Interviewer: The target is a ferrous iron transporter FeoA-like domain-containing protein from an unclassified Helicobacter: MTLINAVHGKYYKIDKIDTKNQELINRFMSLGVYEGTVVTPAFETSLKQTYSVYIDGMQVALRRSEAKIIYIEEVVGEAVDNA

The starting antibody Fv, with heavy (HC) and light (LC) chains each numbered sequentially, is: VH: QVQLQESGAELVRPGASVKLSCKASGYSFTRGSMNWVKQRPGQGLEWIGNIQLPNGNINYNQKFKDKATLTVDKSSNTAYIQLSSPTSEDSAVYYCTRTINLRFYWGQGTTLTVSA VL: DIQLTQSPALMSASPGEKVTMTCSASSSVPLGYWYQQKPRSSPKPWIYLVSFLESGVPARFSGSGSGTSYSLTISSMEAEDAATYYCQQADSPPFTFGGGTKLELK

Co-folded model of the target and the binder:
């Protein structure tokens, strides 16, 4: 599943970011968007073009095109602790 | 794991600028945010501000915007807080904290005393 | 700024009693954290993301909440649980703390 399918109130680890576009990769790095990073949706509902997440002390707004290439896996309990 | 080592206790006169440090380890210094928290004796906790490490952006609590200056030195993995024109109201323990994977990690705290 | 109001400010409990304290936020559902602090010691992270216990925190502790209301519960009071507890939100800067609940052993 990708970040566009993330459910508010749940926590996810970024599994992979599916792009070879270096400019986009650099943008994600400056936003703290890395493989292995834990994220959670900031709002219960998202506007169709904007997905806001909390990541490492930041609230980050992503476009739908960006969110749909970020693959996620749900984490529960102490799995969040393993960073 | 994430470790934060703060500088030692400081005793300063009113008006003499002071800079406290916090050395981070355990994660690349390009991840997360470095925060500072103030606690006066017998009082609660106040968030001063942070620096987002991936981009260098700084957030200040408005209360501290004219008192505190936050910086980082990426070559030494160290965060700093500088307090301008200290008064007795600035006497407190200052904690550095780091946000990684939606969790907060705390340093041991640095006691600042501004003597009358 | 999001204000966090903790209640009660002061409470006491005998060994074995159930303890519940609350943290009320002035707006939206924040990312919530709890800290335990004993005299002359730094705050210790205790509960993160509302309900997850930090490493080493006894299983008698639990966190819960939704909306603007959050709580920390001790199922059976132990003497070592006497401390001041602070909540914190990390929904939006400034990442404010509650005023604290001091828990004393009766």
């Amino acid at each position: 599943m990708t970040l566009i399918n993330a459910v508010h109130g749940k926590y996810y680890k970024i599994d992979k970011i599916d792009t070879k576009n270096q400019e986009l990769i650099n943008r994600f790095m400056s936003l703290g968007v890395y493989e292995g990073t834990v994220v959670t949706p900031a709002f219960e509902t998202s506007l169709k073009q904007t997905y806001s997440v909390y990541i490492d002390g930041m609230q980050v707004a992503l476009r739908r095109s960006e969110a749909k290439i970020i693959y996620i896996e749900e984490v529960v309990g102490e799995a969040v602790d393993n960073a | 794991q994430v470790q934060l080592q703060e500088s030692g206790a400081e005793l300063v006169r009113p008006g003499a600028s002071v800079k406290l440090s916090c050395k981070a380890s355990g994660y690349s210094f390009t991840r997360g945010s470095m925060n500072w928290v103030k606690q006066r004796p017998g009082q609660g906790l106040e968030w001063i501000g942070n620096i987002q490490l991936p981009n260098g952006n700084i957030n200040y609590n408005q209360k501290f915007k004219d008192k505190a200056t936050l910086t980082v030195d990426k070559s030494s993995n160290t965060a700093y807080i500088q307090l301008s024109s200290p008064t007795s109201e600035d006497s407190a323990v200052y904690y550095c904290t780091r946000t990684i994977n939606l969790r907060f990690y705390w340093g041991q705290g640095t006691t600042l005393t501004v003597s009358a | 700024d999001i204000q966090l109001t903790q209640s009660p400010a002061l409470m006491s409990a005998s060994p074995g009693e159930k303890v519940t304290m609350t943290c009320s936020a002035s707006s939206s559902v924040p990312l919530g954290y709890w800290y335990q602090q004993k005299p002359r010691s730094s705050p210790k992270p205790w509960i993160y993301l509302v309900s997850f216990l930090e490493s080493g925190v006894p299983a008698r502790f639990s966190g819960s909440g939704s909306g603007t209301s959050y709580s920390l519960t001790i199922s059976s009071m132990e003497a070592e649980d006497a401390a001041t507890y602070y909540c914190q939100q990390a929904d939006s800067p400034p990442f404010t703390f509650g005023g604290g609940t001091k828990l004393e052993l009766k």

Designer: Every structure and binding effect here is computed, not measured.

Interviewer: What does HC T99A do?

Designer: Computed binding goes down. In CDR-H3, Thr99 rests against target Asp56, which alanine scarcely reaches, and HC Leu102 loses target Thr40 and Tyr54. The larger side chain probably helps seat the loop.

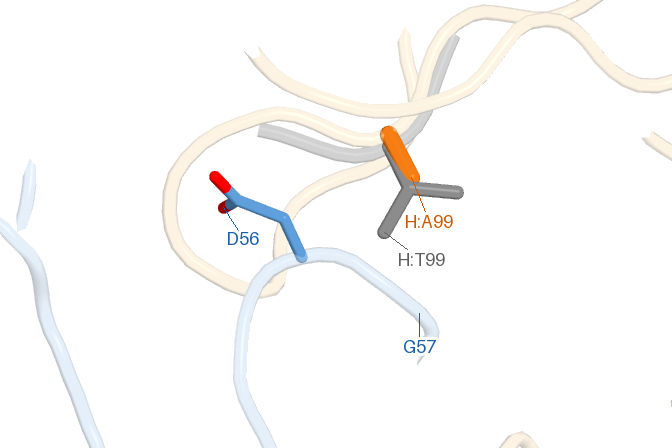
HC T99A beside target Asp56 and Gly57, with the old side chain gray, the new one orange and target residues blue. Only one of the repeated predictions is pictured each time, with dashes for its possible hydrogen bonds; only those that persist from model to model count as bonds in the text.

Interviewer: What about HC R31H + HC L102S + LC A90L?

Designer: This mutant is a far poorer predicted binder, with no reliable pose. Originally, HC Arg31 forms a salt bridge with target Asp56, HC Leu102 lies against target Val38, Val39, Thr40, Tyr54 and Ile55, and LC Ala90 has no stable contact. Removing both charge and hydrophobic bulk could be costly, but no single mutation can be blamed.

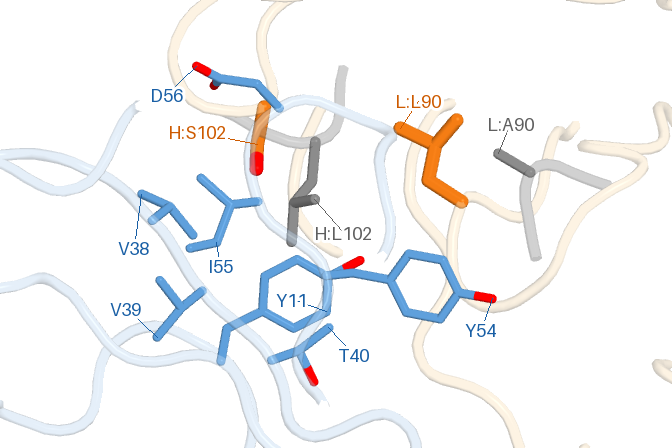
HC L102S and LC A90L with target Tyr11, Val38 to Thr40 and Tyr54 to Asp56.

Interviewer: And HC R31G alone?

Designer: It is expected to hurt. The CDR-H1 salt bridge disappears, and glycine only grazes target Tyr34. HC Ser33 and Asn55 also lose hydrogen bonds to the backbones of target Asp56 and Ser30, respectively, suggesting that arginine steadies the surrounding interface.

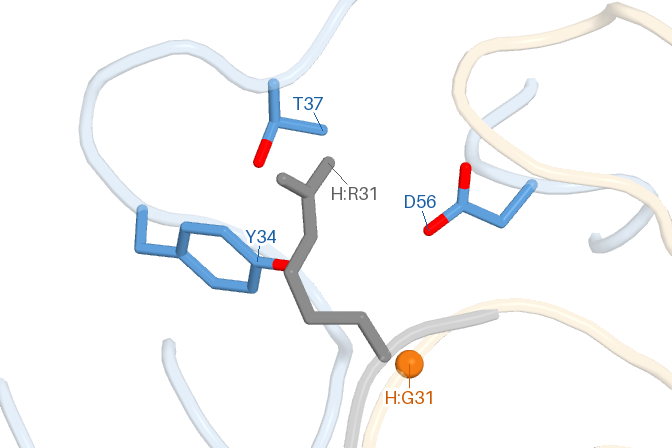
HC R31G near target Tyr34, Thr37 and Asp56.

Interviewer: How does HC I100R fare?

Designer: It is superior by the score and becomes the incumbent. Isoleucine hardly meets target Asp56, whereas arginine forms a salt bridge with it and hydrogen-bonds to target Thr37. This pairing of opposite charges seems to outweigh losses elsewhere, including the salt bridge between HC Arg103 and target Asp81.

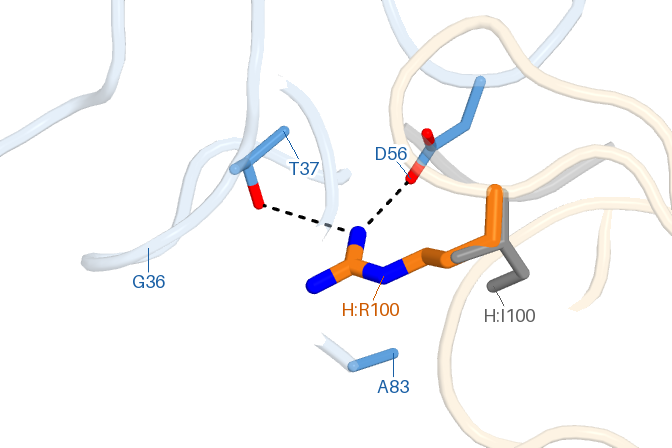
HC I100R with target Gly36, Thr37, Asp56 and Ala83.

Interviewer: What happens with LC P30V?

Designer: Computed binding goes up, so valine is carried forward. In CDR-L1, proline only brushes target Tyr54. Valine packs against that ring and target His8, while its backbone hydrogen-bonds to target Tyr11. LC Leu31 also gains target Thr40. Releasing proline's backbone constraint may let the loop settle against these aromatic residues.

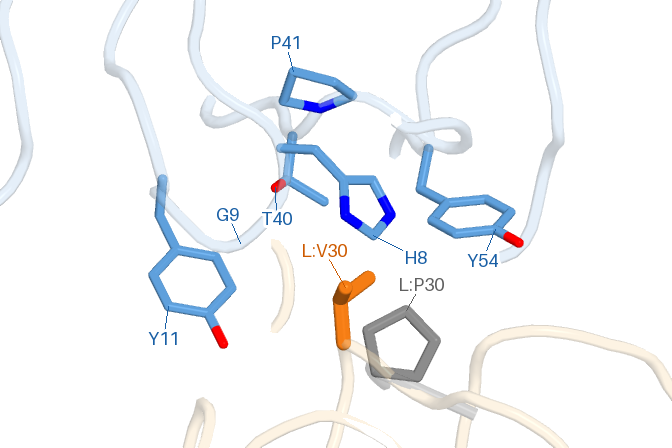
LC P30V among target His8, Tyr11, Thr40 and Tyr54.

Interviewer: And LC L53M?

Designer: Predicted binding is essentially unchanged, and the incumbent stays. Neither side chain at this CDR-L2 position has a lasting target contact.

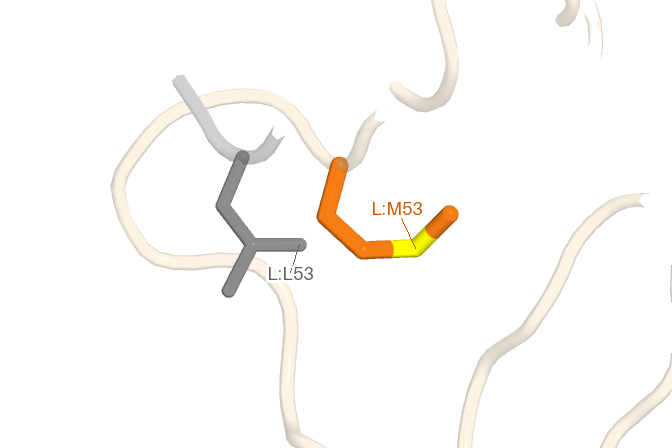
LC L53M, with no target residue close enough to draw.

Interviewer: What comes of HC R98F + HC Y105L + LC L31Y?

Designer: The mutant is far inferior by the score and has no dependable pose. In the incumbent, HC Arg98 skims target Asn82 and Ala83, HC Tyr105 leans on target Asn82, and LC Leu31 sits against target Thr40 and Tyr54. Tyrosine might crowd that last site, or the HC mutations might reshape CDR-H3, but their effects cannot be separated.

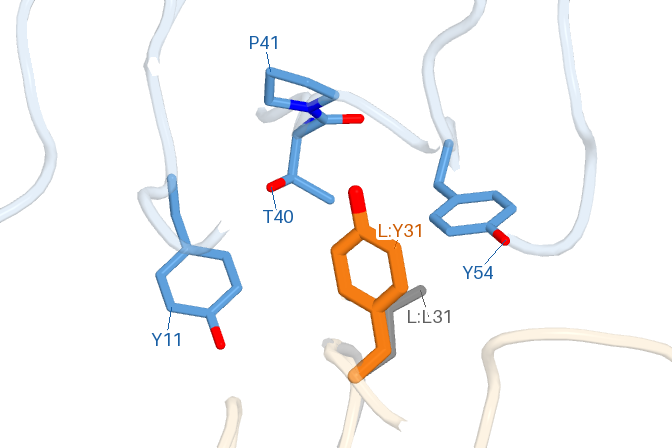
LC L31Y laid onto the incumbent's pose, near target Tyr11, Thr40, Pro41 and Tyr54.

Interviewer: How about HC Q52F?

Designer: It is a better predicted binder and takes over as incumbent. In CDR-H2, glutamine touches target Met58, while phenylalanine covers both that residue and target Leu31. HC Asn55 and Asn57 add packing against target Ser30 and Met58, respectively. An aromatic ring plausibly suits this hydrophobic patch better than a polar amide.

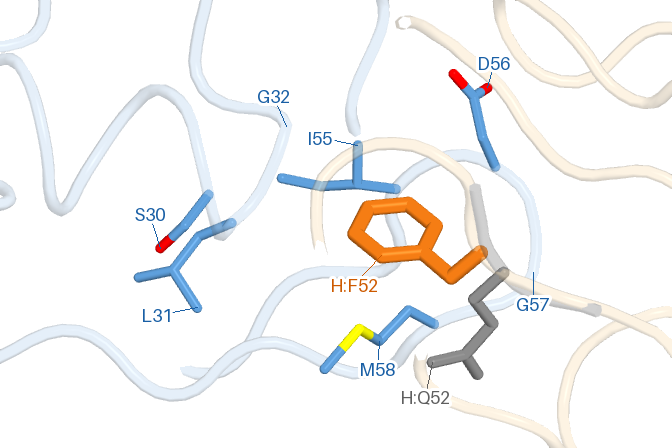
HC Q52F with target Ser30 to Gly32 and Ile55 to Met58.

Interviewer: What does HC S28P + HC T99L + HC R100I give?

Designer: Computed binding rises, and all three mutations are kept. HC position 28 has no steady contact either way, and HC Leu99 packs against target Asp56 as threonine does. Restoring HC Ile100 gives up arginine's bonds to target Thr37, Asp56 and Ala83, but isoleucine lies against target Asn82 and hydrogen-bonds to it through its own backbone. HC Tyr27 and Asn101 gain contacts with that asparagine too.

Interviewer: How does that square with HC I100R?

Designer: The surrounding sequence differs, so arginine's earlier advantage may depend on context, or the accompanying mutations may offset its loss. Only the combination can be credited.

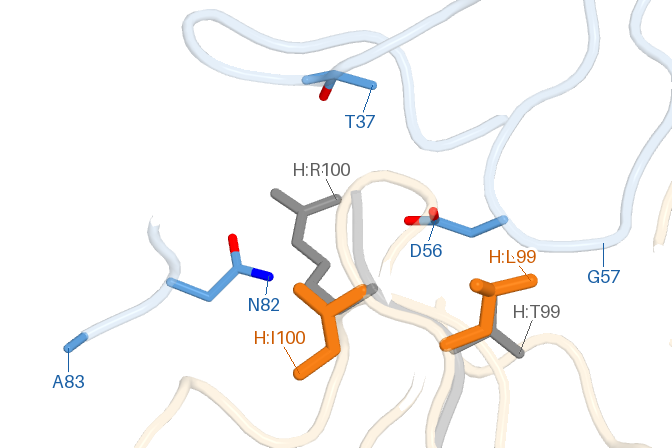
HC R100I and HC T99L near target Thr37, Asp56, Gly57, Asn82 and Ala83.

Interviewer: What is the effect of LC F52R?

Designer: It is about level by the score, so phenylalanine stays. In CDR-L2, the ring spans target Tyr11, Val75, Val76 and Gly77. Arginine keeps only target Val75 but adds a hydrogen bond to its backbone, which may compensate for the lost packing.

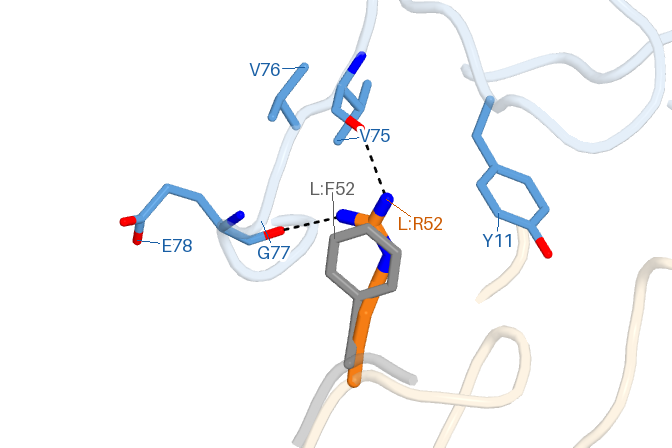
LC F52R beside target Tyr11 and Val75 to Glu78.

Interviewer: And HC I100P?

Designer: Computed binding falls sharply. Proline retains both the packing and the backbone hydrogen bond with target Asn82, and although HC Leu102 loses target Thr40, the contacts hardly explain so large a drop. Proline's rigid ring may strain CDR-H3.

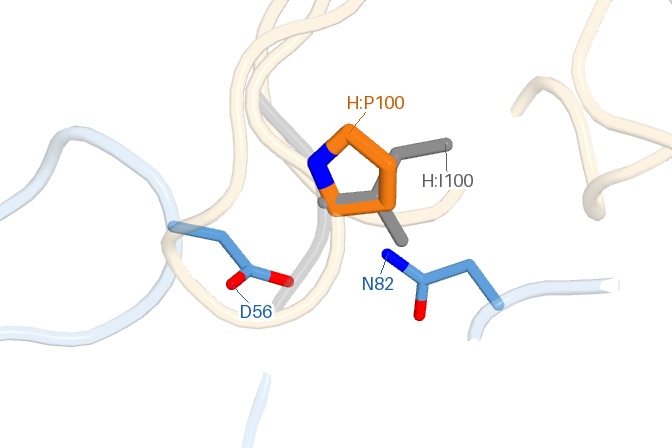
HC I100P with target Asp56 and Asn82.

Interviewer: How does HC G32T turn out?

Designer: It is expected to hurt badly. In CDR-H1, glycine is just within reach of target Asp56, and threonine presses against it. Meanwhile, HC Phe52 loses that aspartate, HC Asn57 loses target Met58, and LC Leu31 loses target Tyr11. The added side chain may crowd its neighbours, or the loop may need glycine's flexibility.

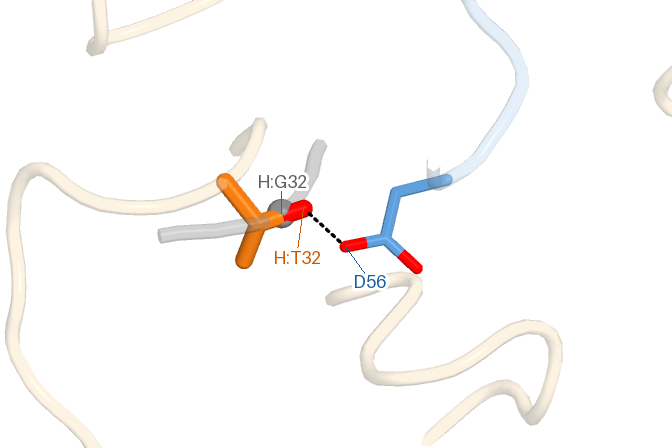
HC G32T next to target Asp56.

Interviewer: What about HC Y105W?

Designer: Predicted binding holds about steady, and the incumbent remains. In CDR-H3, tyrosine hydrogen-bonds to target Asn82 and packs against it, while tryptophan makes no stable contact. HC Ile100 and Arg103 also lose packing on target Asn82 and Val80, respectively. These contacts near the target's C-terminus apparently contribute little.

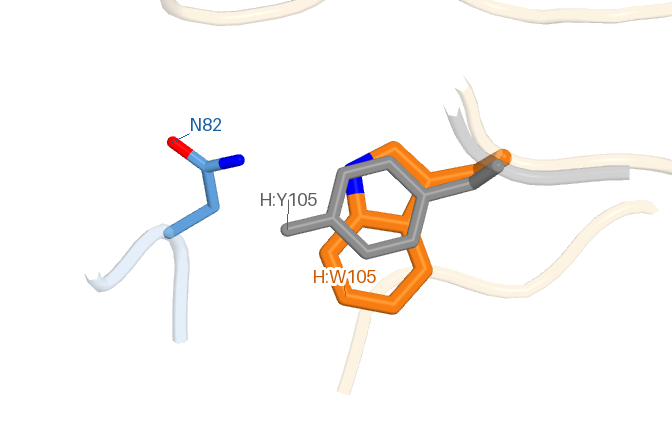
HC Y105W near target Asn82.

Interviewer: And LC F95G?

Designer: It makes little difference to the score and is not adopted. Removing the CDR-L3 ring ends its contact with target Gly57. HC Phe52 gains target Ile55 while HC Leu102 loses target Thr40, so the interface may simply readjust.

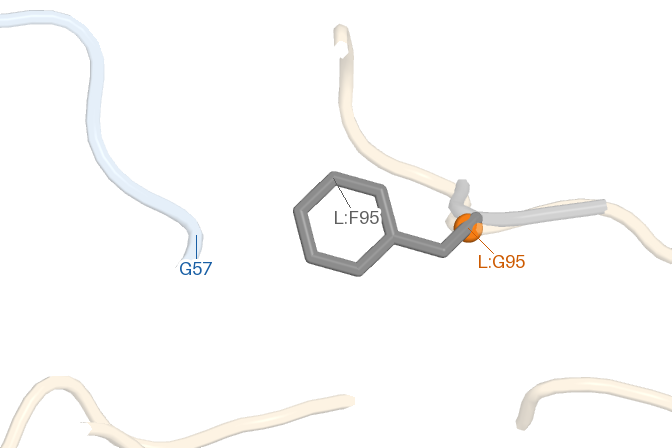
LC F95G beside target Gly57.

Interviewer: What happens with HC N55Q + HC N101F + LC D91Y?

Designer: It is a much poorer predicted binder. HC Gln55 preserves asparagine's contacts with target Ser30, and LC Tyr91 keeps packing on target Tyr54 while adding hydrogen bonds to it and target Ala42. HC Phe101, however, loses asparagine's hydrogen bonds to target Asn82 and the Val38 backbone, along with packing on target Thr37. HC Tyr27 and Ile100 also let go of target Asn82. Losing the amide is a plausible cause, though no mutant isolates it.

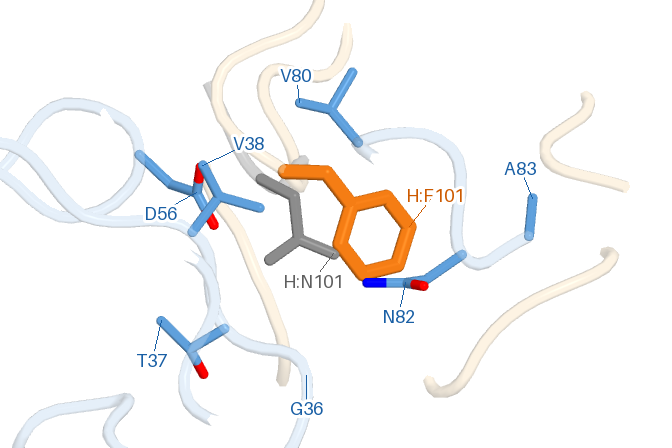
HC N101F among target Gly36 to Val38, Asp56, Val80, Asn82 and Ala83.

Interviewer: Which design comes out best overall?

Designer: The incumbent carrying HC S28P + HC Q52F + HC T99L + LC P30V, with HC Ile100 restored. It has a confidently modelled interface and is a far better predicted binder than the start: VH: QVQLQESGAELVRPGASVKLSCKASGYPFTRGSMNWVKQRPGQGLEWIGNIFLPNGNINYNQKFKDKATLTVDKSSNTAYIQLSSPTSEDSAVYYCTRLINLRFYWGQGTTLTVSA VL: DIQLTQSPALMSASPGEKVTMTCSASSSVVLGYWYQQKPRSSPKPWIYLVSFLESGVPARFSGSGSGTSYSLTISSMEAEDAATYYCQQADSPPFTFGGGTKLELK

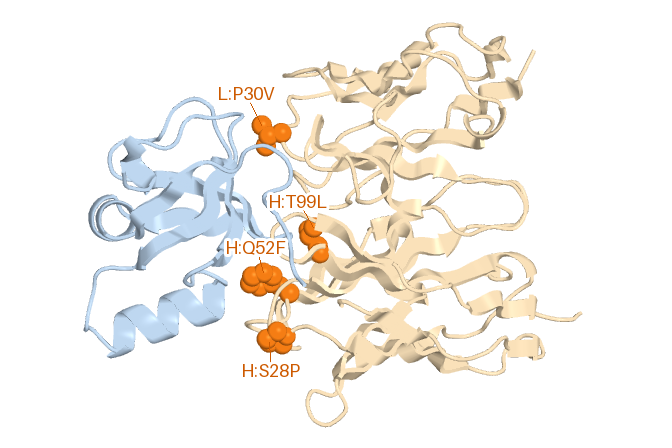
The final complex, with the target pale blue, the binder pale orange and side chains that differ from the start as orange spheres.

Interviewer: So what does this target want from a binder?

Designer: The predictions favor a close fit around target Asp56, with hydrophobic packing on either side. That means phenylalanine at HC 52 for target Leu31 and Met58, valine at LC 30 for target His8 and Tyr54, and more bulk than alanine at HC 99. They favor arginine over glycine at HC 31, although in the final model it rests on target Tyr34 without its original salt bridge.

HC Ser33 and Asn101 provide hydrogen bonds to the target backbone, while HC Leu102 and LC Leu31 cover the strand around target Thr40. These look worth keeping, though none is tested alone. LC 52, LC 53, LC 95 and HC 105 tolerate the substitutions tried. The predictions argue most clearly against proline at HC 100, where isoleucine and arginine each work in context, and against giving HC Gly32 a side chain such as threonine.